# Mutating a minibinder against the LWR-salt protein

The binder studied here covers a stretch of the LWR-salt protein from Haloferacales made of strands, the long loop between them and the end of a nearby helix. This surface mixes hydrophobic side chains with polar groups.

Target sequence: MDSGYIFRVEFRLSPAIGSVEPHRFKTVYRHPLVAPPKDGWLFFRDWLWHGELTDRAQFRPIVSDALGVTVTNVQFSEVVISQPELECLDVAIENNLNKFGPDTSTAVRHAHLGSSIRVVDKA

The starting binder is a helical protein of 87 residues: SEEEELEEEEENIREIIKAGKKYKFSKSEIRVLKPTIIYYLDKNYPKGDKELIEEAIEFLEENYPDYLDEKDKKILKRVKKYLKKAQ

Backbone model:
Amino acid sequence: MDSGYIFRVEFRLSPAIGSVEPHRFKTVYRHPLVAPPKDGWLFFRDWLWHGELTDRAQFRPIVSDALGVTVTNVQFSEVVISQPELECLDVAIENNLNKFGPDTSTAVRHAHLGSSIRVVDKA
Amino acid sequence: SEEEELEEEEENIREIIKAGKKYKFSKSEIRVLKPTIIYYLDKNYPKGDKELIEEAIEFLEENYPDYLDEKDKKILKRVKKYLKKAQ
């Protein structure tokens, strides 16, 4: 399983012709887990609080553009991360605590991600 | 619960396959739906509904083989191998 921020997404297919049928489906959108200090590594700080999107309305069109379909709903599910990636993230948070409120890397992760972290084996 | 999440995920997969039997998905639609099905298979093949898993594999291979990359094919091969041993 590839690492990343996993979102549950609802989207529409093409409109039904000649009938009214619900053509709403669910999928998973994986947003990249960017290794610190590359641009985008602070995604969790900027978009998530207590394991939820801080601004679904702003994020929804981003997902819609990435997937190429009309997204109607988006919810954060979990971050999938390998143990080495998590260790790298913790070191980066610890070295940049002034960019966060809490005073430890564990507290920072909990503030933004809650308990929504799934550690997986690397490939 | 894990059982409730699996049931919801399987119902979504059943609805995708049902829709796919009624009309042909566009290129953009299958690019979203193929990873959805592959994710389900990779995650759930030991615990999930065996008949649904077999149907999902058949659906992808018969209708959208050109959208299966090398990673997808490895997953499908692994799942098929598991299903044969579980007979």

Every structure and outcome below is computed, and none has been confirmed by experiment. Each round mutates the incumbent, the best design so far, and is judged against it. Mutated residues always belong to the binder. The starting design has no reliably modelled position on the target.

## Round 1: methionine in place of Ala19 and of Leu33

The binder takes two mutations, with no net effect on predicted binding. Flexible hydrophobic side chains in helices 1 and 2 leave its placement uncertain, so there are no contacts to interpret. The starting design remains the incumbent.

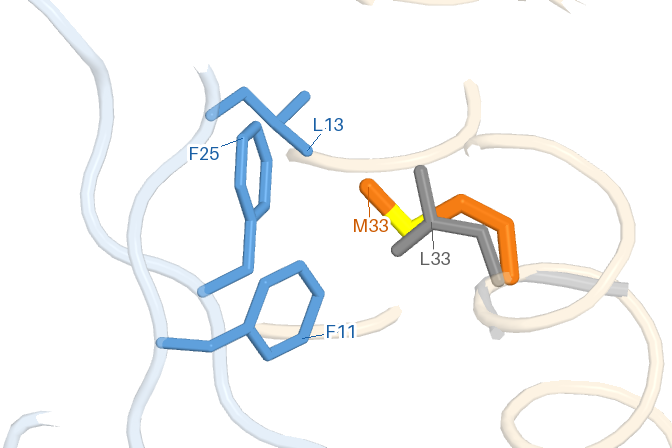
Methionine in place of Leu33 near target Phe11, Leu13 and Phe25, with the old side chain gray, the new one orange and the target blue. Only one of the repeated predictions is pictured each time, with dashes for its possible hydrogen bonds; the text counts only contacts that most of the models share.

## Round 2: tyrosine in place of Phe25, aspartate in place of Glu29

Consider this pair: predicted affinity is neither raised nor lowered. A hydroxyl added in the binder's loop and a shorter acid in helix 2 still yield no dependable complex, and neither is kept.

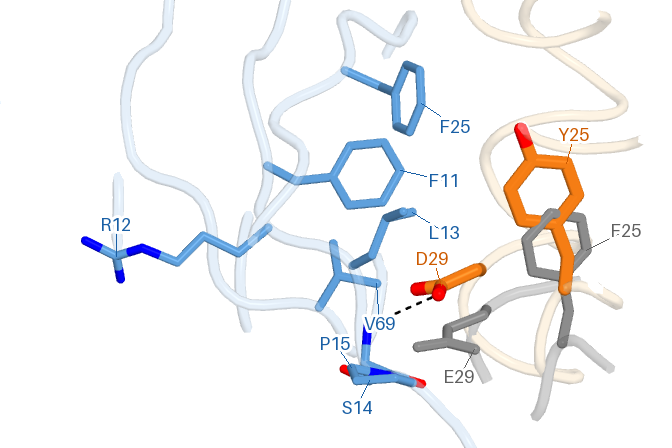
Tyrosine in place of Phe25 and aspartate in place of Glu29, with target Phe11, Leu13, Pro15 and Val69.

## Round 3: glutamate in place of Asn12, lysine in place of Glu29

With these mutations, predicted binding weakens. Helix 1 gains a negative charge and a charge in helix 2 is reversed, but without a trustworthy structure the cause is unclear. Both are dropped.

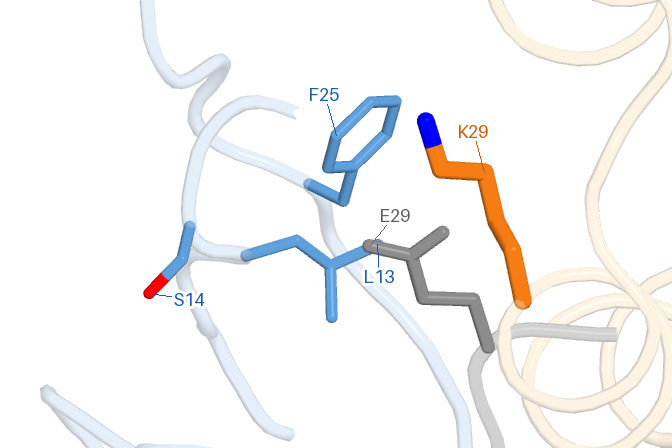
Lysine in place of Glu29, with target Leu13, Ser14 and Phe25.

## Round 4: leucine in place of Ile16, threonine in place of Val32

This pair appears highly beneficial to predicted binding, and becomes the incumbent. A defined complex emerges. Leu16 in helix 1 rests against target Phe25, while Thr32 in helix 2 meets target Phe11 and Val69 and hydrogen-bonds to the backbone of target Leu67. Leucine suits helices better than isoleucine and may fit the aromatic ring better, though the two mutations cannot be credited separately.

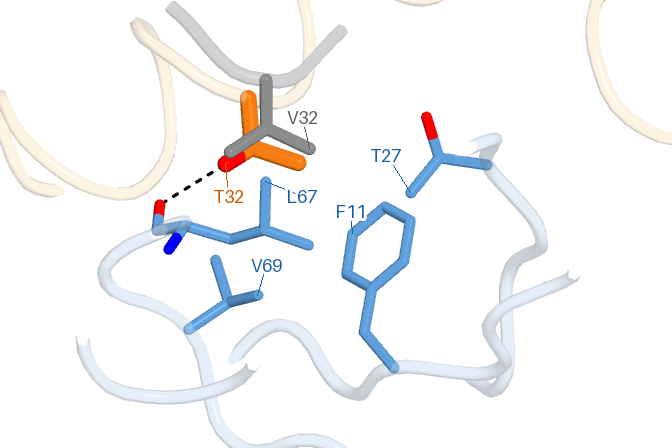
Threonine in place of Val32, with target Phe11, Thr27, Leu67 and Val69.

## Round 5: leucine in place of Phe25, tyrosine in place of Lys71

Predicted binding after these mutations is on par with the incumbent's, so neither is adopted. The binder's Phe25 spans target Leu13, Ser14 and Pro15; the smaller leucine reaches only Leu13, which may be the contact that matters most. Position 71, in helix 4, makes no lasting contact in either form.

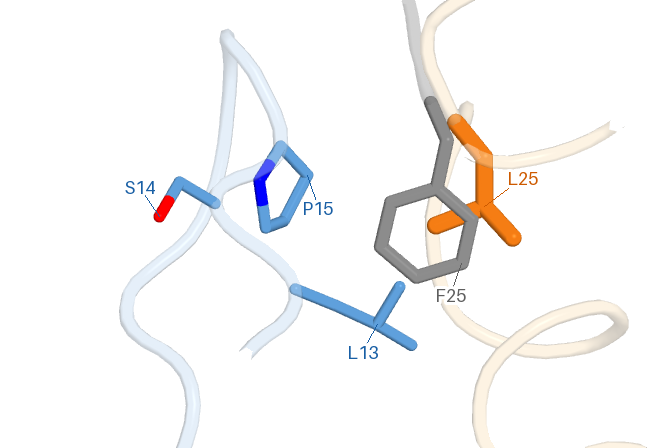
Leucine in place of Phe25, with target Leu13, Ser14 and Pro15.

## Round 6: glutamine in place of Asn12, isoleucine in place of Ala19 and of Lys50, valine in place of Thr32

The binder bearing these mutations is predicted to engage the target less tightly, and is discarded. Gln12 retains the hydrogen bond to the backbone of target Lys26, Val32 trades its predecessor's hydrogen bond for packing against target Leu67, and Ile50 stays clear of the interface.

In helix 1, Ala19 only grazes target Phe25, whereas isoleucine presses against it and target Leu13 and His23. Meanwhile, the binder's Tyr23 and Phe25 leave target Pro15, and its Glu29 leaves target Val69. The added bulk may displace the neighbouring loop.

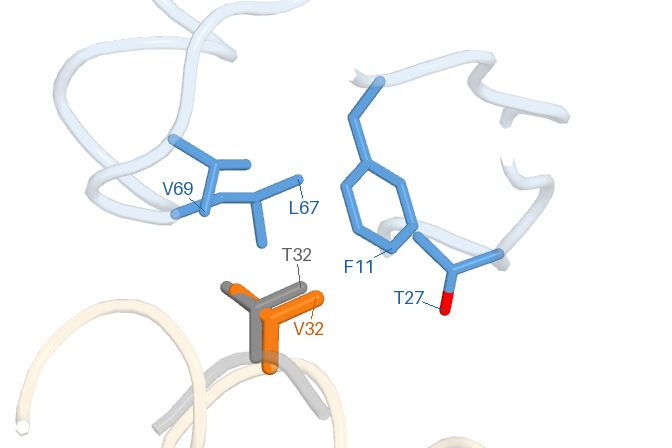
Valine in place of Thr32, with target Phe11, Thr27, Leu67 and Val69.

## Round 7: isoleucine in place of Leu33, tyrosine in place of Phe59

Two conservative mutations go in, and predicted binding is enhanced, giving a new incumbent. Position 33 contacts target Leu13 both before and after, position 59 in helix 3 has no steady partner on the target, and the binder's Glu15 loses its packing against target Phe25. These contacts do not explain the gain.

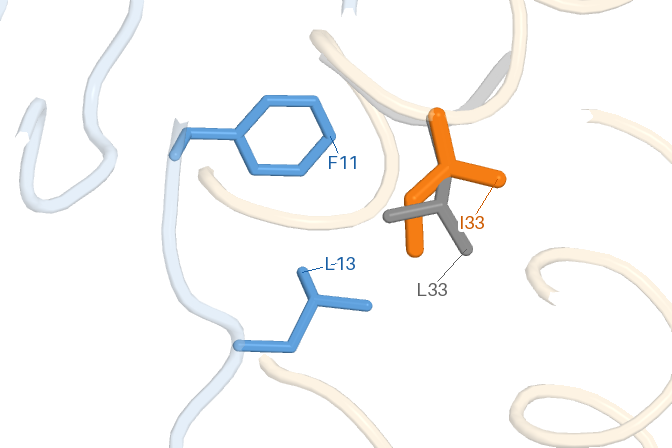
Isoleucine in place of Leu33, with target Phe11 and Leu13.

## Round 8: asparagine in place of Glu15, valine in place of Thr32, lysine in place of Pro35, isoleucine in place of Leu76

Consider this set: predicted affinity is raised, and all four mutations carry forward. Asn15 settles against target Pro22 and Phe25, where glutamate hardly reached the latter. Val32 gives up the hydrogen bond to target Leu67 but nestles among target Phe11, Thr27, Leu67 and Val69, a largely nonpolar setting. Ile76 lies off the interface.

Lys35 hydrogen-bonds to the backbone of target Val28, where proline made no steady contact, and the binder's Tyr39 now meets that valine too, although its Ser28 loses a bond to target Gly68. Removing proline may regularize helix 2. Val32 also featured in round 6, a reminder that a group's outcome says little about any one member.

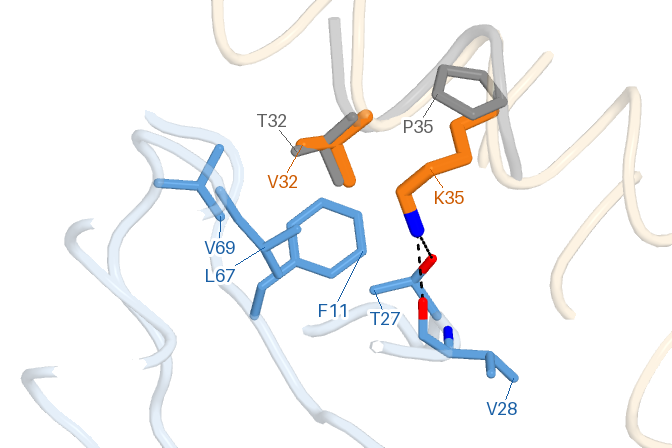
Valine in place of Thr32 and lysine in place of Pro35, with target Phe11, Thr27, Val28, Leu67 and Val69.

## Round 9: threonine in place of Tyr23, leucine in place of Thr36

With this pair, predicted binding weakens sharply, so the incumbent stands. Tyr23, in the binder's loop, lies across target Pro15, Gly18, Ser19 and Val20 and hydrogen-bonds to the Ser19 backbone. The small threonine keeps only Pro15 and bonds to the backbone of target Ile17 instead.

In helix 2, leucine meets target Phe11 but cannot reproduce Thr36's hydrogen bond to target Thr27. The binder's Asn12 also lets go of target Lys26. A new salt bridge from binder Glu8 to that lysine apparently cannot compensate.

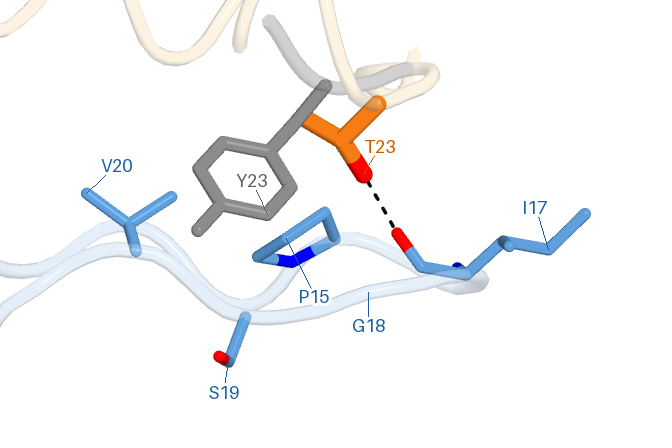
Threonine in place of Tyr23, with target Pro15, Ile17, Gly18, Ser19 and Val20.

## Round 10: phenylalanine in place of Leu16, tyrosine in place of Phe25, asparagine in place of Ser28, arginine in place of Lys35

This combination appears strongly detrimental to predicted binding and is rejected. Phe16 additionally reaches target Phe11, and Asn28 bonds to the backbone of target Gly68. However, Tyr25 keeps target Leu13 while losing Ser14, Pro15 and Val20, and Arg35 loses the bond to target Val28. The binder's Glu29 and Ile33 also shed contacts, suggesting that larger side chains unsettle the fit.

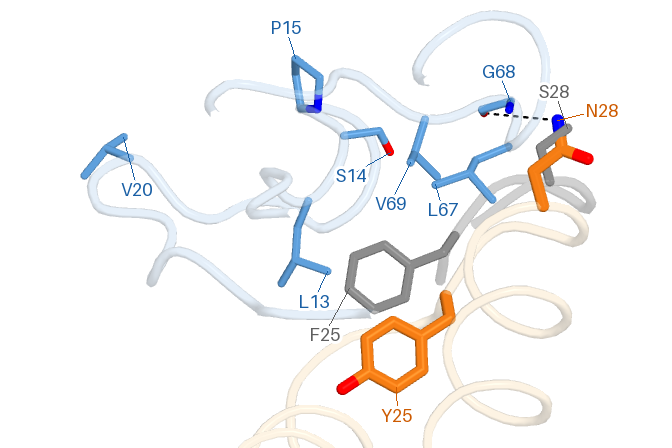
Tyrosine in place of Phe25 and asparagine in place of Ser28, with target Leu13, Pro15, Val20 and Gly68.

## Round 11: asparagine in place of Leu16, arginine in place of Lys35

Predicted binding after these mutations is far worse than the incumbent's, and neither is kept. Polar Asn16 merely brushes target Phe11, Phe25 and Lys26, a poor substitute for leucine against an aromatic ring. Arg35 again misses the backbone of target Val28, so either mutation could be responsible.

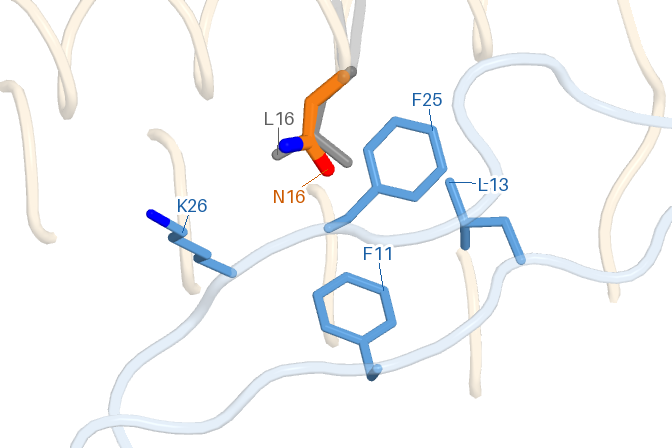
Asparagine in place of Leu16, with target Phe11, Leu13, Phe25 and Lys26.

## Round 12: tyrosine in place of Asn12, histidine in place of Thr36

The binder bearing this pair is predicted to engage the target much less tightly, and is set aside. Its placement becomes uncertain. Asn12 and Thr36 hydrogen-bond to the backbone of target Lys26 and to target Thr27, respectively, and bulky rings probably cannot reproduce that close fit along the strand.

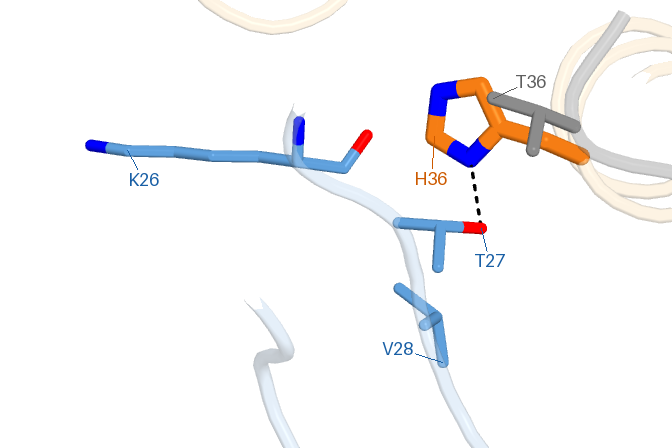
Histidine in place of Thr36, with target Lys26, Thr27 and Val28.

## Round 13: glutamine in place of Glu29, arginine in place of Tyr39

Helix 2 takes two mutations, with no net effect on predicted binding, so the incumbent stays. Gln29 loses the bond to the backbone of target Ser14 but still lies against target Leu13 and Val69. Arg39, like tyrosine, rests on target Val28, and the binder's Ser28 regains its bond to target Gly68. Packing may matter more here than charge.

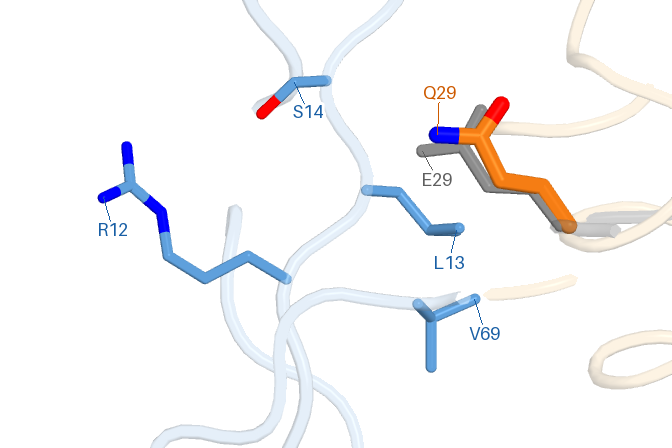
Glutamine in place of Glu29, with target Leu13, Ser14 and Val69.

## Round 14: tyrosine in place of Glu5, tryptophan in place of Asn15

Consider these helix 1 mutations: predicted affinity neither rises nor falls, and they are not retained. Position 5 stays out of contact. Trp15 exchanges target Pro22 and Phe25 for target His23, suggesting room for a large ring to find another partner.

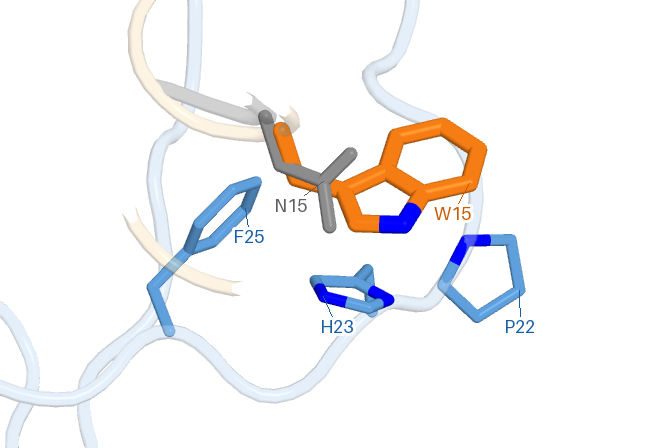
Tryptophan in place of Asn15, with target Pro22, His23 and Phe25.

## Round 15: aspartate in place of Glu5, lysine in place of Leu16

With this pair, predicted binding weakens greatly, and the incumbent holds. No dependable complex remains. Since Glu5 has no steady contact, the likelier cause is Lys16, which puts a charge where leucine covered target Phe25.

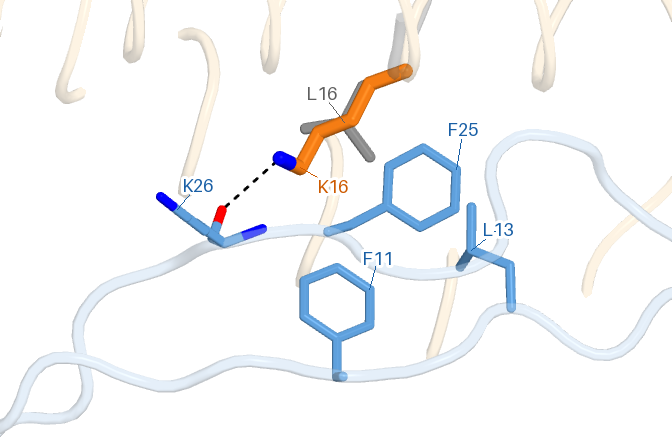
Lysine in place of Leu16, with target Phe11, Leu13, Phe25 and Lys26.

## Round 16: asparagine in place of Ser28, glutamine in place of Lys43

These helix 2 mutations appear inconsequential for predicted binding and are left behind. Asn28 sits against target Gly68 as serine does, while Gln43 gains only a glancing touch on target Met1. Asn28 therefore seems an unlikely cause of the loss in round 10.

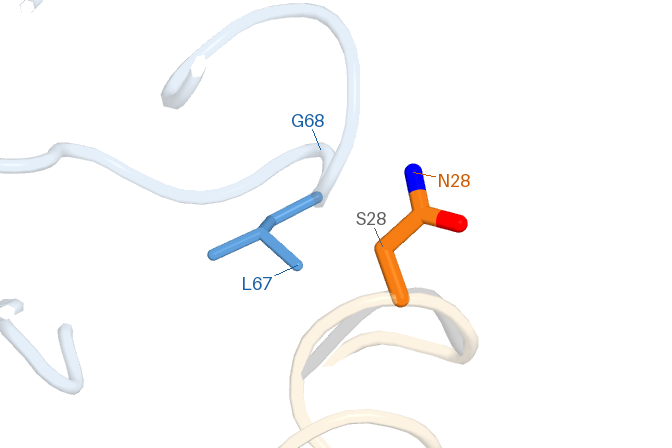
Asparagine in place of Ser28, with target Leu67 and Gly68.

## Round 17: glycine in place of Tyr23, aspartate in place of Ser28, methionine in place of Glu29 and of Ile33

Predicted binding after these mutations is worse than the incumbent's, so none survives. Asp28, Met29 and Met33 preserve the packing on target Gly68, Leu13 and Val69, though the bond to target Ser14 disappears. Gly23 only skims target Pro15 and Ile17, and the binder's Phe25 loses target Val20. A new backbone bond from binder Lys24 to target Ile17 seems insufficient to replace the ring.

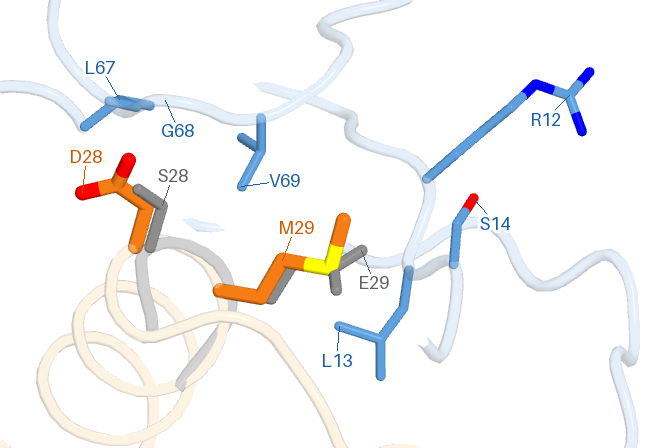
Methionine in place of Glu29 and aspartate in place of Ser28, with target Leu13, Ser14, Gly68 and Val69.

## Round 18: tyrosine in place of Leu16, proline in place of Glu29

The binder bearing this pair is predicted to engage the target far less tightly, and is rejected. Tyr16 adds packing on target Phe11 and Leu13 and a bond to the backbone of target Lys26, yet may crowd the site. Pro29 keeps target Val69 but loses Leu13 and Ser14, and could distort helix 2. Extra contacts at one position need not make a better interface.

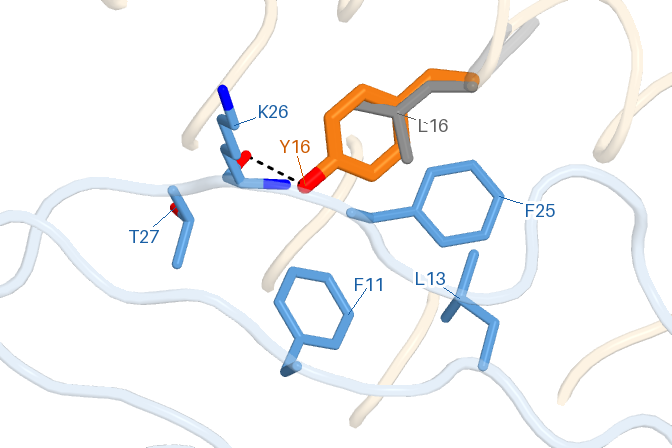
Tyrosine in place of Leu16, with target Phe11, Leu13, Phe25 and Lys26.

## Round 19: alanine in place of Asn12, arginine in place of Tyr23, tyrosine in place of Lys24, valine in place of Phe25

The binder takes these four mutations, and predicted binding is severely impaired, leaving the incumbent in place. The complex is no longer reliably modelled. Lys24 scarcely met the target, so the likelier causes are losing both rings that cover the target's loop and the side chain that bonds to target Lys26.

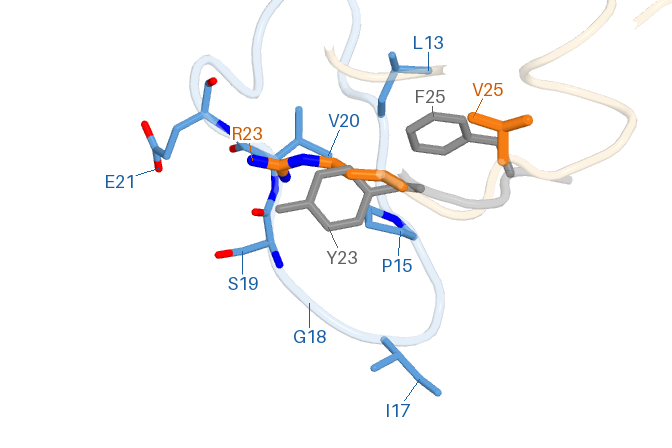
Arginine in place of Tyr23 and valine in place of Phe25, laid onto the incumbent's pose beside target Leu13, Pro15, Ser19 and Val20.

## The resulting design

The best design comes from round 8: SEEEELEEEEENIRNLIKAGKKYKFSKSEIRVIKKTIIYYLDKNYPKGDKELIEEAIEYLEENYPDYLDEKDKKIIKRVKKYLKKAQ

It is predicted to bind far better than the starting design, with a confidently modelled interface. It differs by Asn15, Leu16, Ile33, Lys35, Tyr59 and Ile76, position 32 having returned to valine.

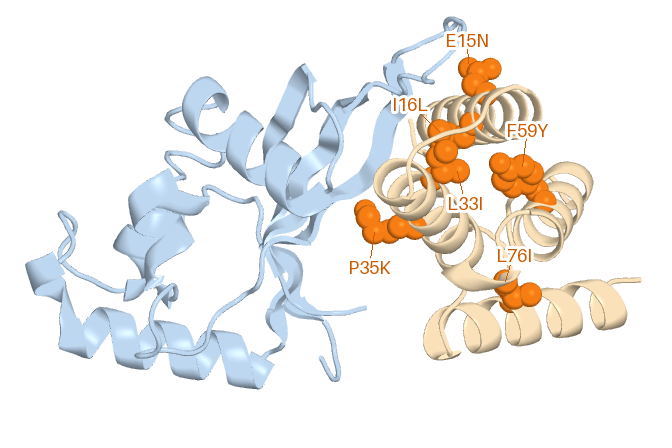
The final complex, with the target pale blue, the binder pale orange and side chains that differ from the start as orange spheres.

## What this target wants from a binder

The predictions favor medium-sized aliphatic side chains on the hydrophobic patch: binder Leu16 against target Phe25, Ile33 against target Leu13, and Val32 among target Phe11, Leu67 and Val69, where threonine also serves. Over the target's loop they favor binder Tyr23 and a hydrophobic residue at 25. Along the strand from target Lys26 to Val28, they favor the hydrogen bonds of binder Asn12, Lys35 and Thr36.

Binder positions 15, 28, 29 and 39 contact the target but tolerate some variation. Binder Lys71 forms a salt bridge with target Asp2 in the final model, though its value is untested.

The predictions argue against aromatic, polar or charged replacements for binder Leu16, shrinking Tyr23, bulky residues at 12 and 36, and arginine at 35. Because every round combines mutations, each of these preferences remains an inference.